The target is a CoA-binding domain-containing protein from Chytridiomycetes.

Target sequence: MTPPTYSSAAKMALAQAQFFKQGKFAVVGASQDPSKFGYKVLKWYLNHDLPVVPINPNGRAIDNIPTLLSLSALPCASSYAISVITPPSVTRGVIAQAEELGIRHVWLQPGAEDAEALATATASGMNVIAGGGVCVLVSGSEAMRAAAKL

Starting minibinder sequence: MDEKSYDAIILLQEEIAKLGKYPDFGGIKEYLIKMLKERGLVSEKEAENFIKVVLLLLRDYAEKRNKEFLKIIEKVEKEL

Modelled complex:
């Protein structure tokens, strides 16, 4: 007997809610340039009063907010859910590092998807949000409300 | 991390340590914002977000160090 399955939309909504239950966030690929997606995603977290740390290897502050060079600089990295805004080839390395650090919740924002990275994250048992144009700027508020009901 | 961000983190650590001597101190957020602005380390619009991010990091560092310290204490206690 096959157990019941949920629709793809229901699985995505649950994954998003579970992402926000983590309660601490990092933005990998955060940018100091206000025109870039990495800046807008960082500001989204800040504007919703969510605990967030920007990460970018250039180490430049964003609106005077300190930026960590990598996920390994987080003191308790495994307690963070991460939004990834990097080119696909860079995403591959980010996911490998996330696995090493015990990070369980990853949202690959539009443009960051990489087939190998997705396969790695899924095989590791991570809660991975990716594909379908799903981005935190659009669905994040509803996902936050759903997380509050879990 | 740039030098200005590092200086601001150190300032916040020092000011938080001072406040530990006065646990009933009111207006802590406003005080910290004032100190950062007087040192030219943040703009007014950015000061709250700056403080939130830095406190997140400082809390994590404090929790990690506390866990490490307690492990050392436990090892000494077992040898007694």
């Amino acid at each position: 007997m096959t157990p019941p399955t949920y629709s793809s939309a229901a699985k995505m909504a649950l994954a998003q809610a579970q992402f926000f239950k983590q309660g601490k966030f990092a933005v990998v690929g955060a940018s100091q340039d206000p025109s870039k997606f990495g800046y807008k995603v960082l500001k989204w977290y800040l504007n919703h009063d969510l605990p967030v740390v920007p990460i970018n290897p250039n180490g430049r502050a964003i609106d005077n907010i300190p930026t960590l060079l990598s996920l390994s600089a987080l003191p308790c990295a495994s307690s963070y859910a991460i939004s990834v805004i990097t080119p696909p080839s860079v995403t591959r390395g980010v996911i490998a590092q996330a696995e090493e650090l015990g990070i369980r919740h990853v949202w690959l924002q539009p443009g960051a998807e990489d087939a190998e990275a997705l396969a790695t994250a899924t095989a590791s048992g991570m809660n991975v949000i990716a594909g379908g144009g799903v981005c935190v700027l659009v669905s994040g508020s509803e996902a936050m409300r759903a997380a509050a009901k879990l | 991390m740039d030098e200005k961000s590092y200086d601001a983190i150190i300032l916040l650590q020092e000011e938080i340590a001072k406040l530990g001597k006065y646990p009933d101190f009111g207006g802590i957020k406003e005080y910290l914002i004032k100190m950062l602005k007087e040192r030219g380390l943040v703009s007014e619009k950015e000061a709250e977000n700056f403080i939130k991010v830095v406190l997140l990091l400082l809390r994590d560092y404090a929790e990690k160090r506390n866990k490490e310290f307690l492990k050392i204490i436990e090892k000494v206690e077992k040898e007694l």

All structures and binding changes described here are computed predictions, not laboratory measurements.

## Design 1

The combination of L56F, L57N and Y61D appears to impair predicted binding. In the starting design, all three residues lie on helix 3: L56 rests against target K24, P51, V52 and V53, L57 against target V53 and L68, and Y61 against target P75. The variant has no reliable modelled placement. Two polar replacements may suit this largely nonpolar surface poorly, though no single substitution can be blamed.

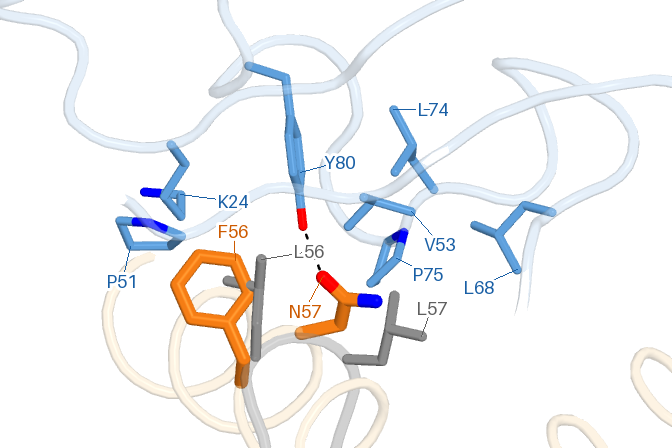
L56F and L57N near target K24, P51, V53 and L68, with old side chains in gray, new ones in orange and target residues in blue. These views use one predicted model apiece and draw its polar contacts as dashes; the text counts only contacts that most of the models share.

## Design 2

Put simply, M1S, D2T and E46Y are predicted to make the binder stick less tightly. Beforehand, M1 in the opening loop touches target P66, D2 grazes target G59 and A61, and E46 on helix 3 sits against target D63. Tyrosine would remove that pairing of negative charges, but any benefit is hidden in this combination, whose contacts remain uncertain.

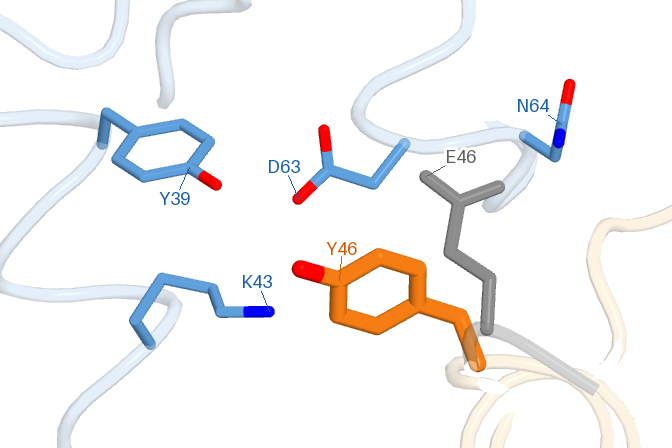
E46Y superimposed on the earlier pose, near target Y39, K43, D63 and N64.

## Design 3

With E46D and L57K, predicted affinity is lower than that of the running best. Aspartate keeps the negative charge near target D63, while lysine puts a charge where leucine meets target V53 and L68. No dependable pose emerges, but the cost of burying that charge is a plausible explanation.

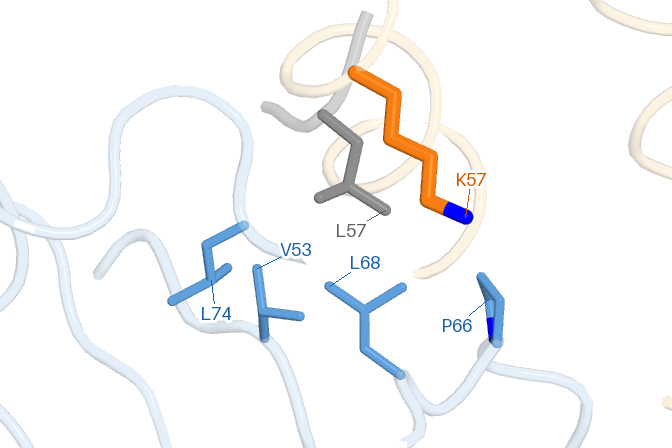
L57K overlaid on the earlier pose, beside target V53, P66, L68 and L74.

## Design 4

The M1F, L57V and D60N variant is predicted to bind the target worse. D60 on helix 3 originally forms a salt bridge with target K24, hydrogen-bonds to target Y80 and touches target P75 and C76. Asparagine lacks the charge for that bridge, valine has less reach than leucine, and phenylalanine adds bulk near target P66. Any of these could matter, as the new arrangement is unresolved.

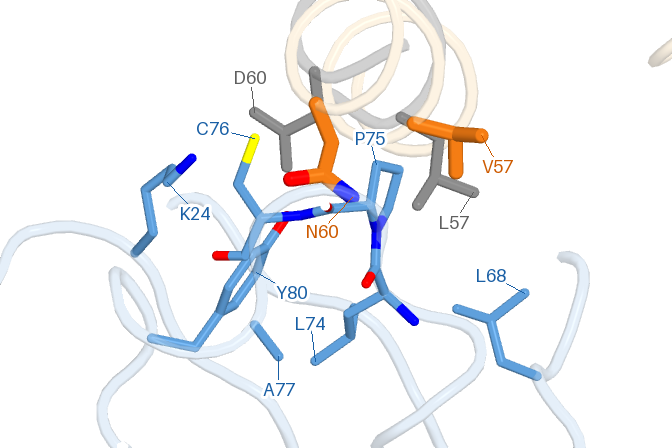
D60N and L57V placed on the earlier pose, with target K24, L68, P75, C76 and Y80.

## Design 5

Consider F50Y, V54T and D60E, which together tend to worsen modelled binding. F50 and V54 on helix 3 both lie against target P66, and each replacement brings a hydroxyl group to that nonpolar contact. Glutamate keeps the charge of D60 but may be too long to engage target K24 and Y80 together. Without a trustworthy pose, these remain inferences.

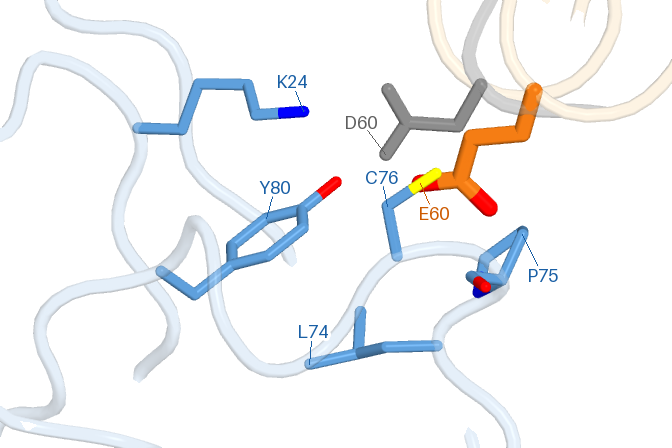
D60E superimposed on the earlier pose, near target K24, P75, C76 and Y80.

## Design 6

The V42Q, L56W and K64Y variant's predicted affinity probably sinks below the running best, which is still the starting design. There, loop residues V42 and K64 respectively brush target N64 and rest on target P75. Tryptophan may be too bulky for the place L56 occupies beside target P51 and V53, although the variant cannot be positioned well enough to tell.

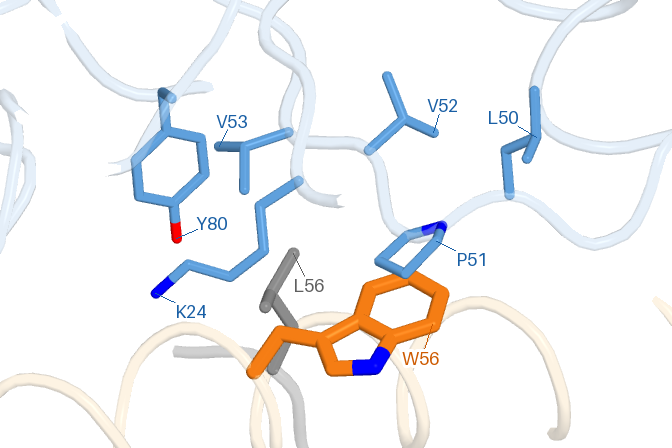
L56W overlaid on the earlier pose, among target K24, P51, V52 and V53.

## Design 7

The pair K4R and K64E appears to improve predicted binding greatly. Position 4 on helix 1 makes no lasting target contact with either side chain. E64 keeps the contact with target P75 and adds a hydrogen bond to the backbone of target C76, while D60 loses its packing against target Y80.

A carboxylate can accept a hydrogen bond from a backbone amide, which lysine's side chain cannot. This makes K64E the likelier contributor, though it is not tested alone. Both substitutions enter the running best.

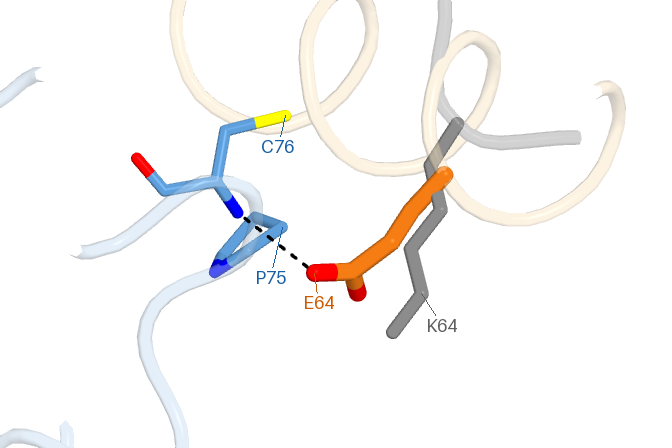
K64E beside target P75 and C76.

## Design 8

Together, R4K, L41K and I73L are expected to make the binder stick more tightly. Position 4 returns to lysine and, like position 73 on helix 4, has no stable target contact. On helix 2, L41K gives up a faint touch on target N64. Neighbouring V42 now settles against that asparagine, and E46 stops pressing on target D63. The gain may therefore be indirect, and all three substitutions are carried forward.

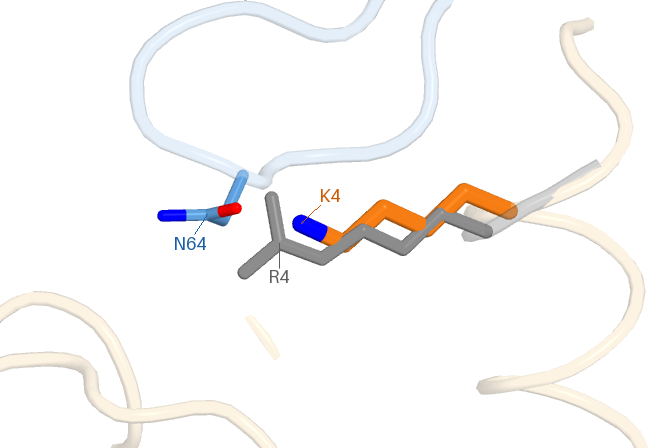
R4K shown with target N64.

## Design 9

For V42I, Y61F and E64D, computed affinity is lower than for the running best. I42 still meets target N64, F61 still meets target P75, and D64 retains the hydrogen bond to the backbone of target C76. Elsewhere, E46 gains a hydrogen bond to target N64 while D2 loses one to the backbone of target A61. Such similar contacts do not clearly explain the decline.

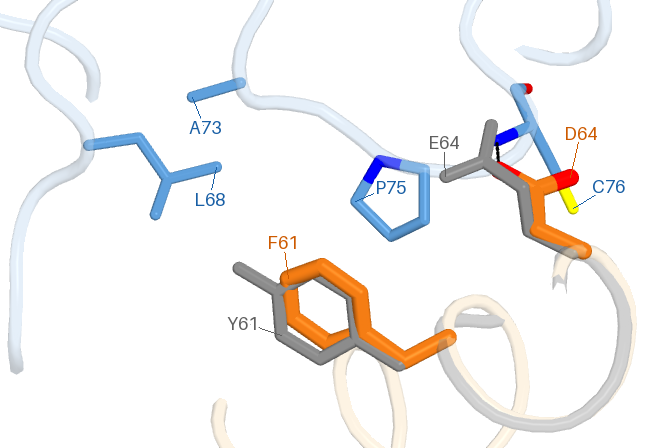
E64D and Y61F near target L68, A73, P75 and C76.

## Design 10

The D24S, K52R and N66P variant is predicted to bind much worse. On helix 3, R52 preserves lysine's salt bridge to target D49 and adds packing against it. Binder loop positions 24 and 66 have no persistent target contact, yet the pose shifts: binder Y22 reaches target A73 and P75, while binder D2 and S5 lose contacts. Proline restricts the backbone and might distort the loop after helix 3, but its effect is not isolated.

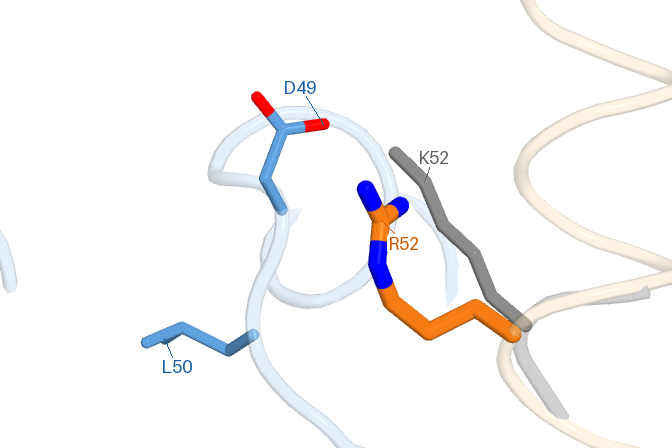
K52R beside target D49 and L50.

## Design 11

Consider L56F, D60K and E64Q, which together tend to worsen predicted binding sharply. Lysine replaces the acidic partner of target K24 with a like charge, so repulsion is a reasonable suspect. Phenylalanine also enlarges the side chain beside target P51, and glutamine removes the charge near target C76. No reliable pose is available to check these ideas.

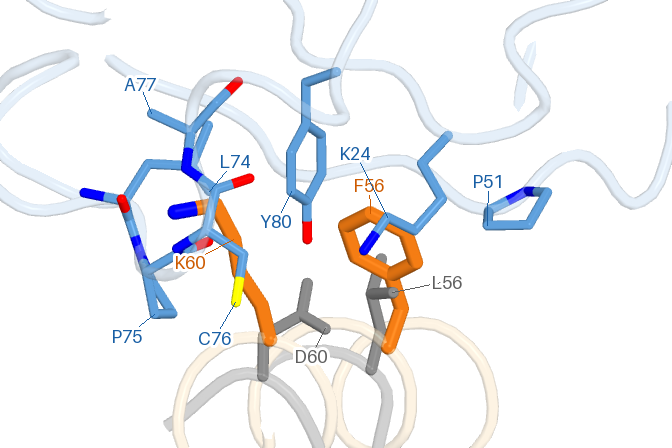
L56F and D60K placed on the earlier pose, with target K24, P51, P75 and Y80.

## Design 12

With D24S and V42I, modelled affinity probably falls below the running best. Binder position 24 makes no steady contact before or after. Although isoleucine is larger than valine, I42 only grazes target N64, and L56 loses a contact it has in the running best with target Y80. Looser packing in this setting may account for the loss.

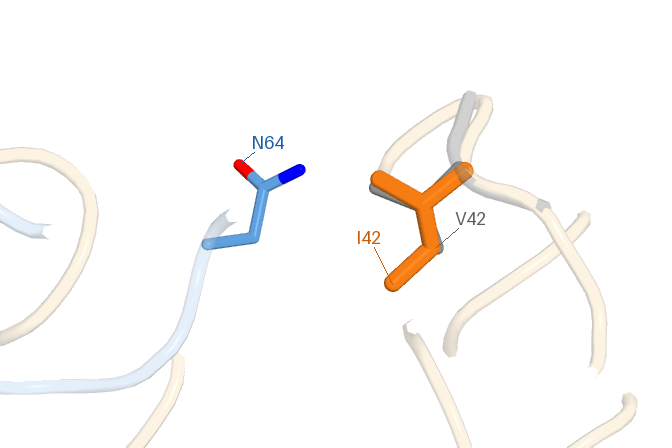
V42I next to target N64.

## Design 13

The pair Y61Q and E63F appears to impair predicted binding severely. Near the end of helix 3, Y61 lies against target P75 and E63 against target C76. Aromatic rings pack well on proline, so glutamine may be a poor substitute, while phenylalanine swaps an acid for a bulky nonpolar group. The resulting contacts are uncertain.

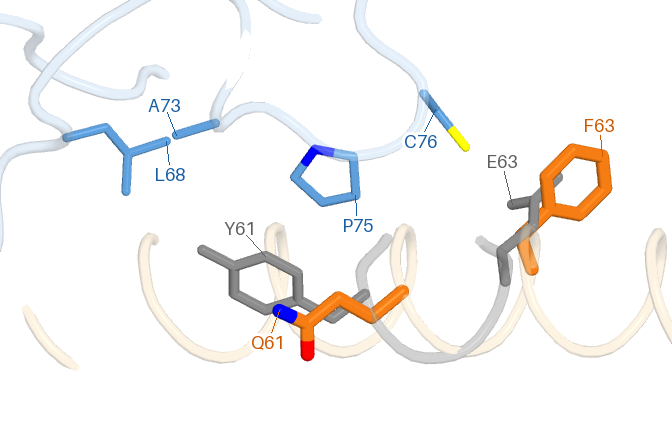
Y61Q and E63F near target L68, A73, P75 and C76.

## Design 14

Put simply, I9L and L56K are predicted to make the binder stick far less tightly. I9 on helix 1 touches target P66, and leucine is a conservative replacement. L56K is more drastic, bringing a positive charge beside target K24 and the nonpolar P51, V52 and V53. It is the likelier cause, although the variant finds no convincing placement.

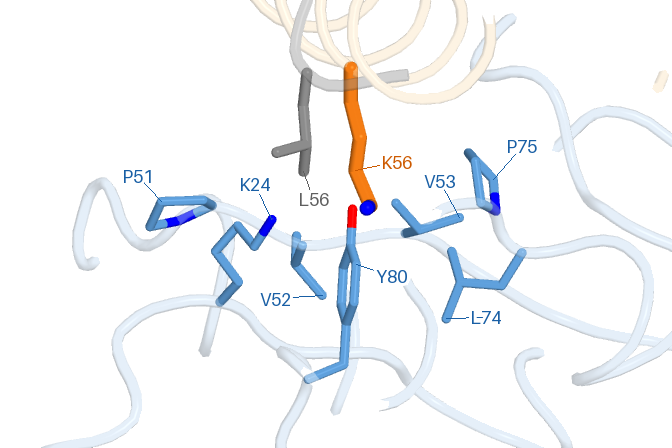
L56K superimposed on the earlier pose, among target K24, P51, V52, V53 and Y80.

## Design 15

With Y61I and E64F, predicted affinity is far lower than that of the running best. Both original residues rest on target P75. Isoleucine removes the aromatic ring at position 61, and phenylalanine's side chain cannot reproduce the hydrogen bond from E64 to target C76. Either loss could matter, and the new pose is unresolved.

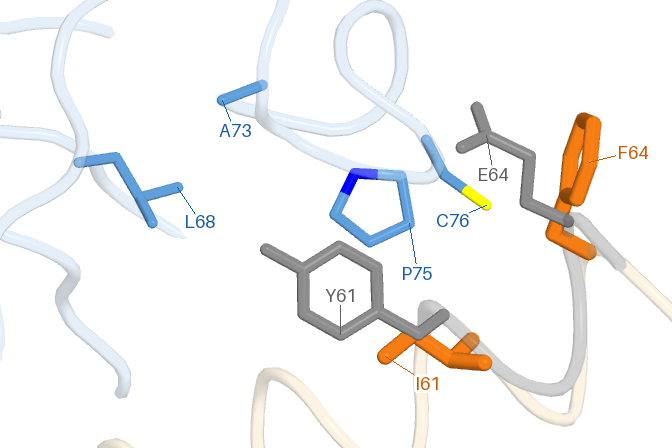
E64F and Y61I beside target L68, A73, P75 and C76.

## Design 16

The D7N, K52R and E79L variant is predicted to bind better and becomes the running best. Positions 7 and 79, on helices 1 and 4, have no stable target contact. R52 keeps the salt bridge with target D49 and adds packing, plausibly through its broad guanidinium group. Binder Y31, M35 and K45 gain contacts with target P66, N64 and D49 respectively, as binder D2 and S5 lose theirs.

Design 10 shares K52R and those losses, so the accompanying substitutions probably explain the opposite outcomes.

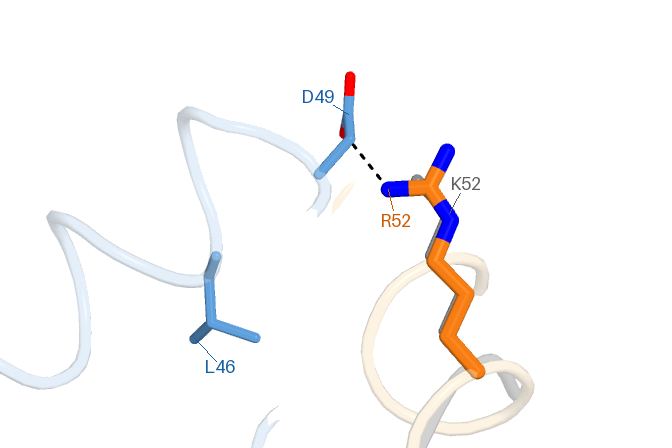
K52R near target L46 and D49.

## Design 17

Consider K34V, E46Q and Y61F, which together tend to worsen computed binding. Position 34 on helix 2 brushes target N64 before and after. Q46 removes the like charge near target D63 but makes no lasting contact. F61 only skims target P75, and although binder F25 now reaches that proline, Y31 moves from target P66 to N64. The lost packing may outweigh any electrostatic relief.

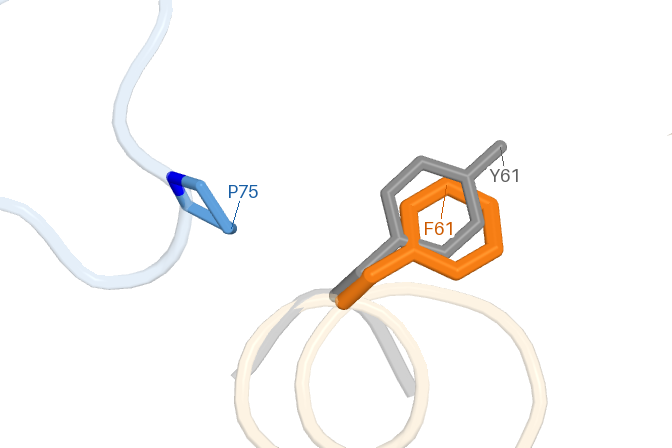
Y61F beside target P75.

## Design 18

The D24S, V42I and R65N variant's predicted affinity probably rises above the running best, and all three loop substitutions are kept. Positions 24 and 65 make no persistent target contact, position 42 still grazes target N64, and K45 loses its salt bridge to target D49. The contacts do not explain the gain. Since D24S and V42I fare worse in design 12, either R65N or the background inherited from design 16 may make the difference.

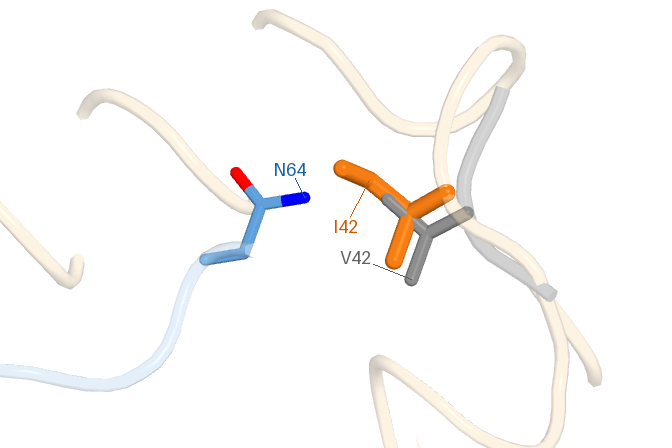
V42I shown with target N64.

## Design 19

The combination of Y31N, D60N and E64D appears to impair predicted binding greatly. Y31 on helix 2 lies against target A61 and P66 and hydrogen-bonds to the backbone of target T67, whereas the smaller N31 only brushes target A61 and N64. N60 hydrogen-bonds to target K24 and Y80 but cannot form the salt bridge. D64, unlike in design 9, loses its hold on target P75 and C76. New contacts from binder P23, S24 and I28 apparently fail to compensate.

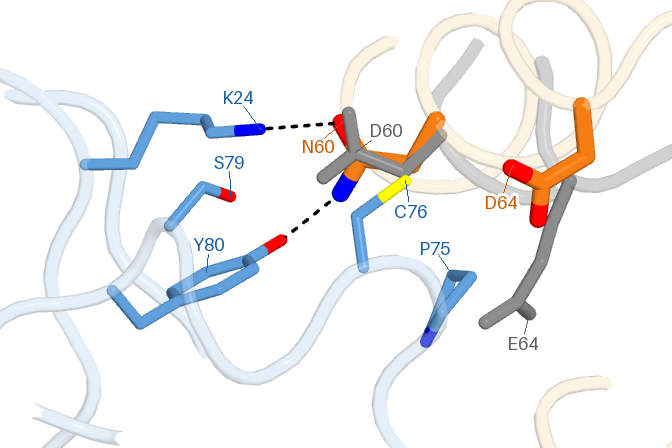
D60N and E64D near target K24, P75, C76 and Y80.

## What the target wants

The best design overall is design 18, with far better predicted binding than the start. It carries D7N, D24S, L41K, V42I, K52R, K64E, R65N, I73L and E79L.

Final sequence: MDEKSYNAIILLQEEIAKLGKYPSFGGIKEYLIKMLKERGKISEKEAENFIRVVLLLLRDYAEENNKEFLKILEKVEKLL

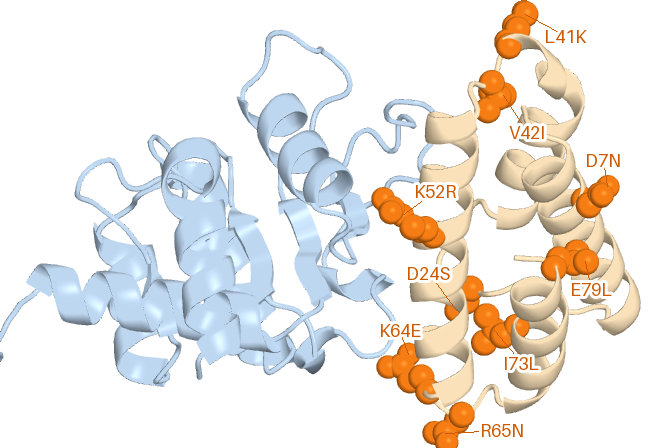
The final complex, with the target in pale blue, the binder in pale orange and side chains that differ from the start as orange spheres.

The predictions favor a largely nonpolar face on binder helix 3. Leucines at 56 and 57 cover the target patch around P51, V53 and L68, while binder F50, V53 and Y61 meet target P66, I65 and P75 respectively. Two more binder aromatics support this face: Y31 at target P66 and F25 at target P75.

Around that core, the predictions favor matched polar partners: a positive side chain at 52 for target D49, aspartate at 60 for target K24 and Y80, and glutamate at 64 for the backbone of target C76.

They disfavor designs with charged or polar residues at 56 or 57, bulky aromatics at 56, or replacements for D60, Y61 or E64, even conservative ones. Because every substitution arrives with others, these preferences are inferred from combinations, and a change that accompanies a predicted gain in one setting can accompany a loss in another.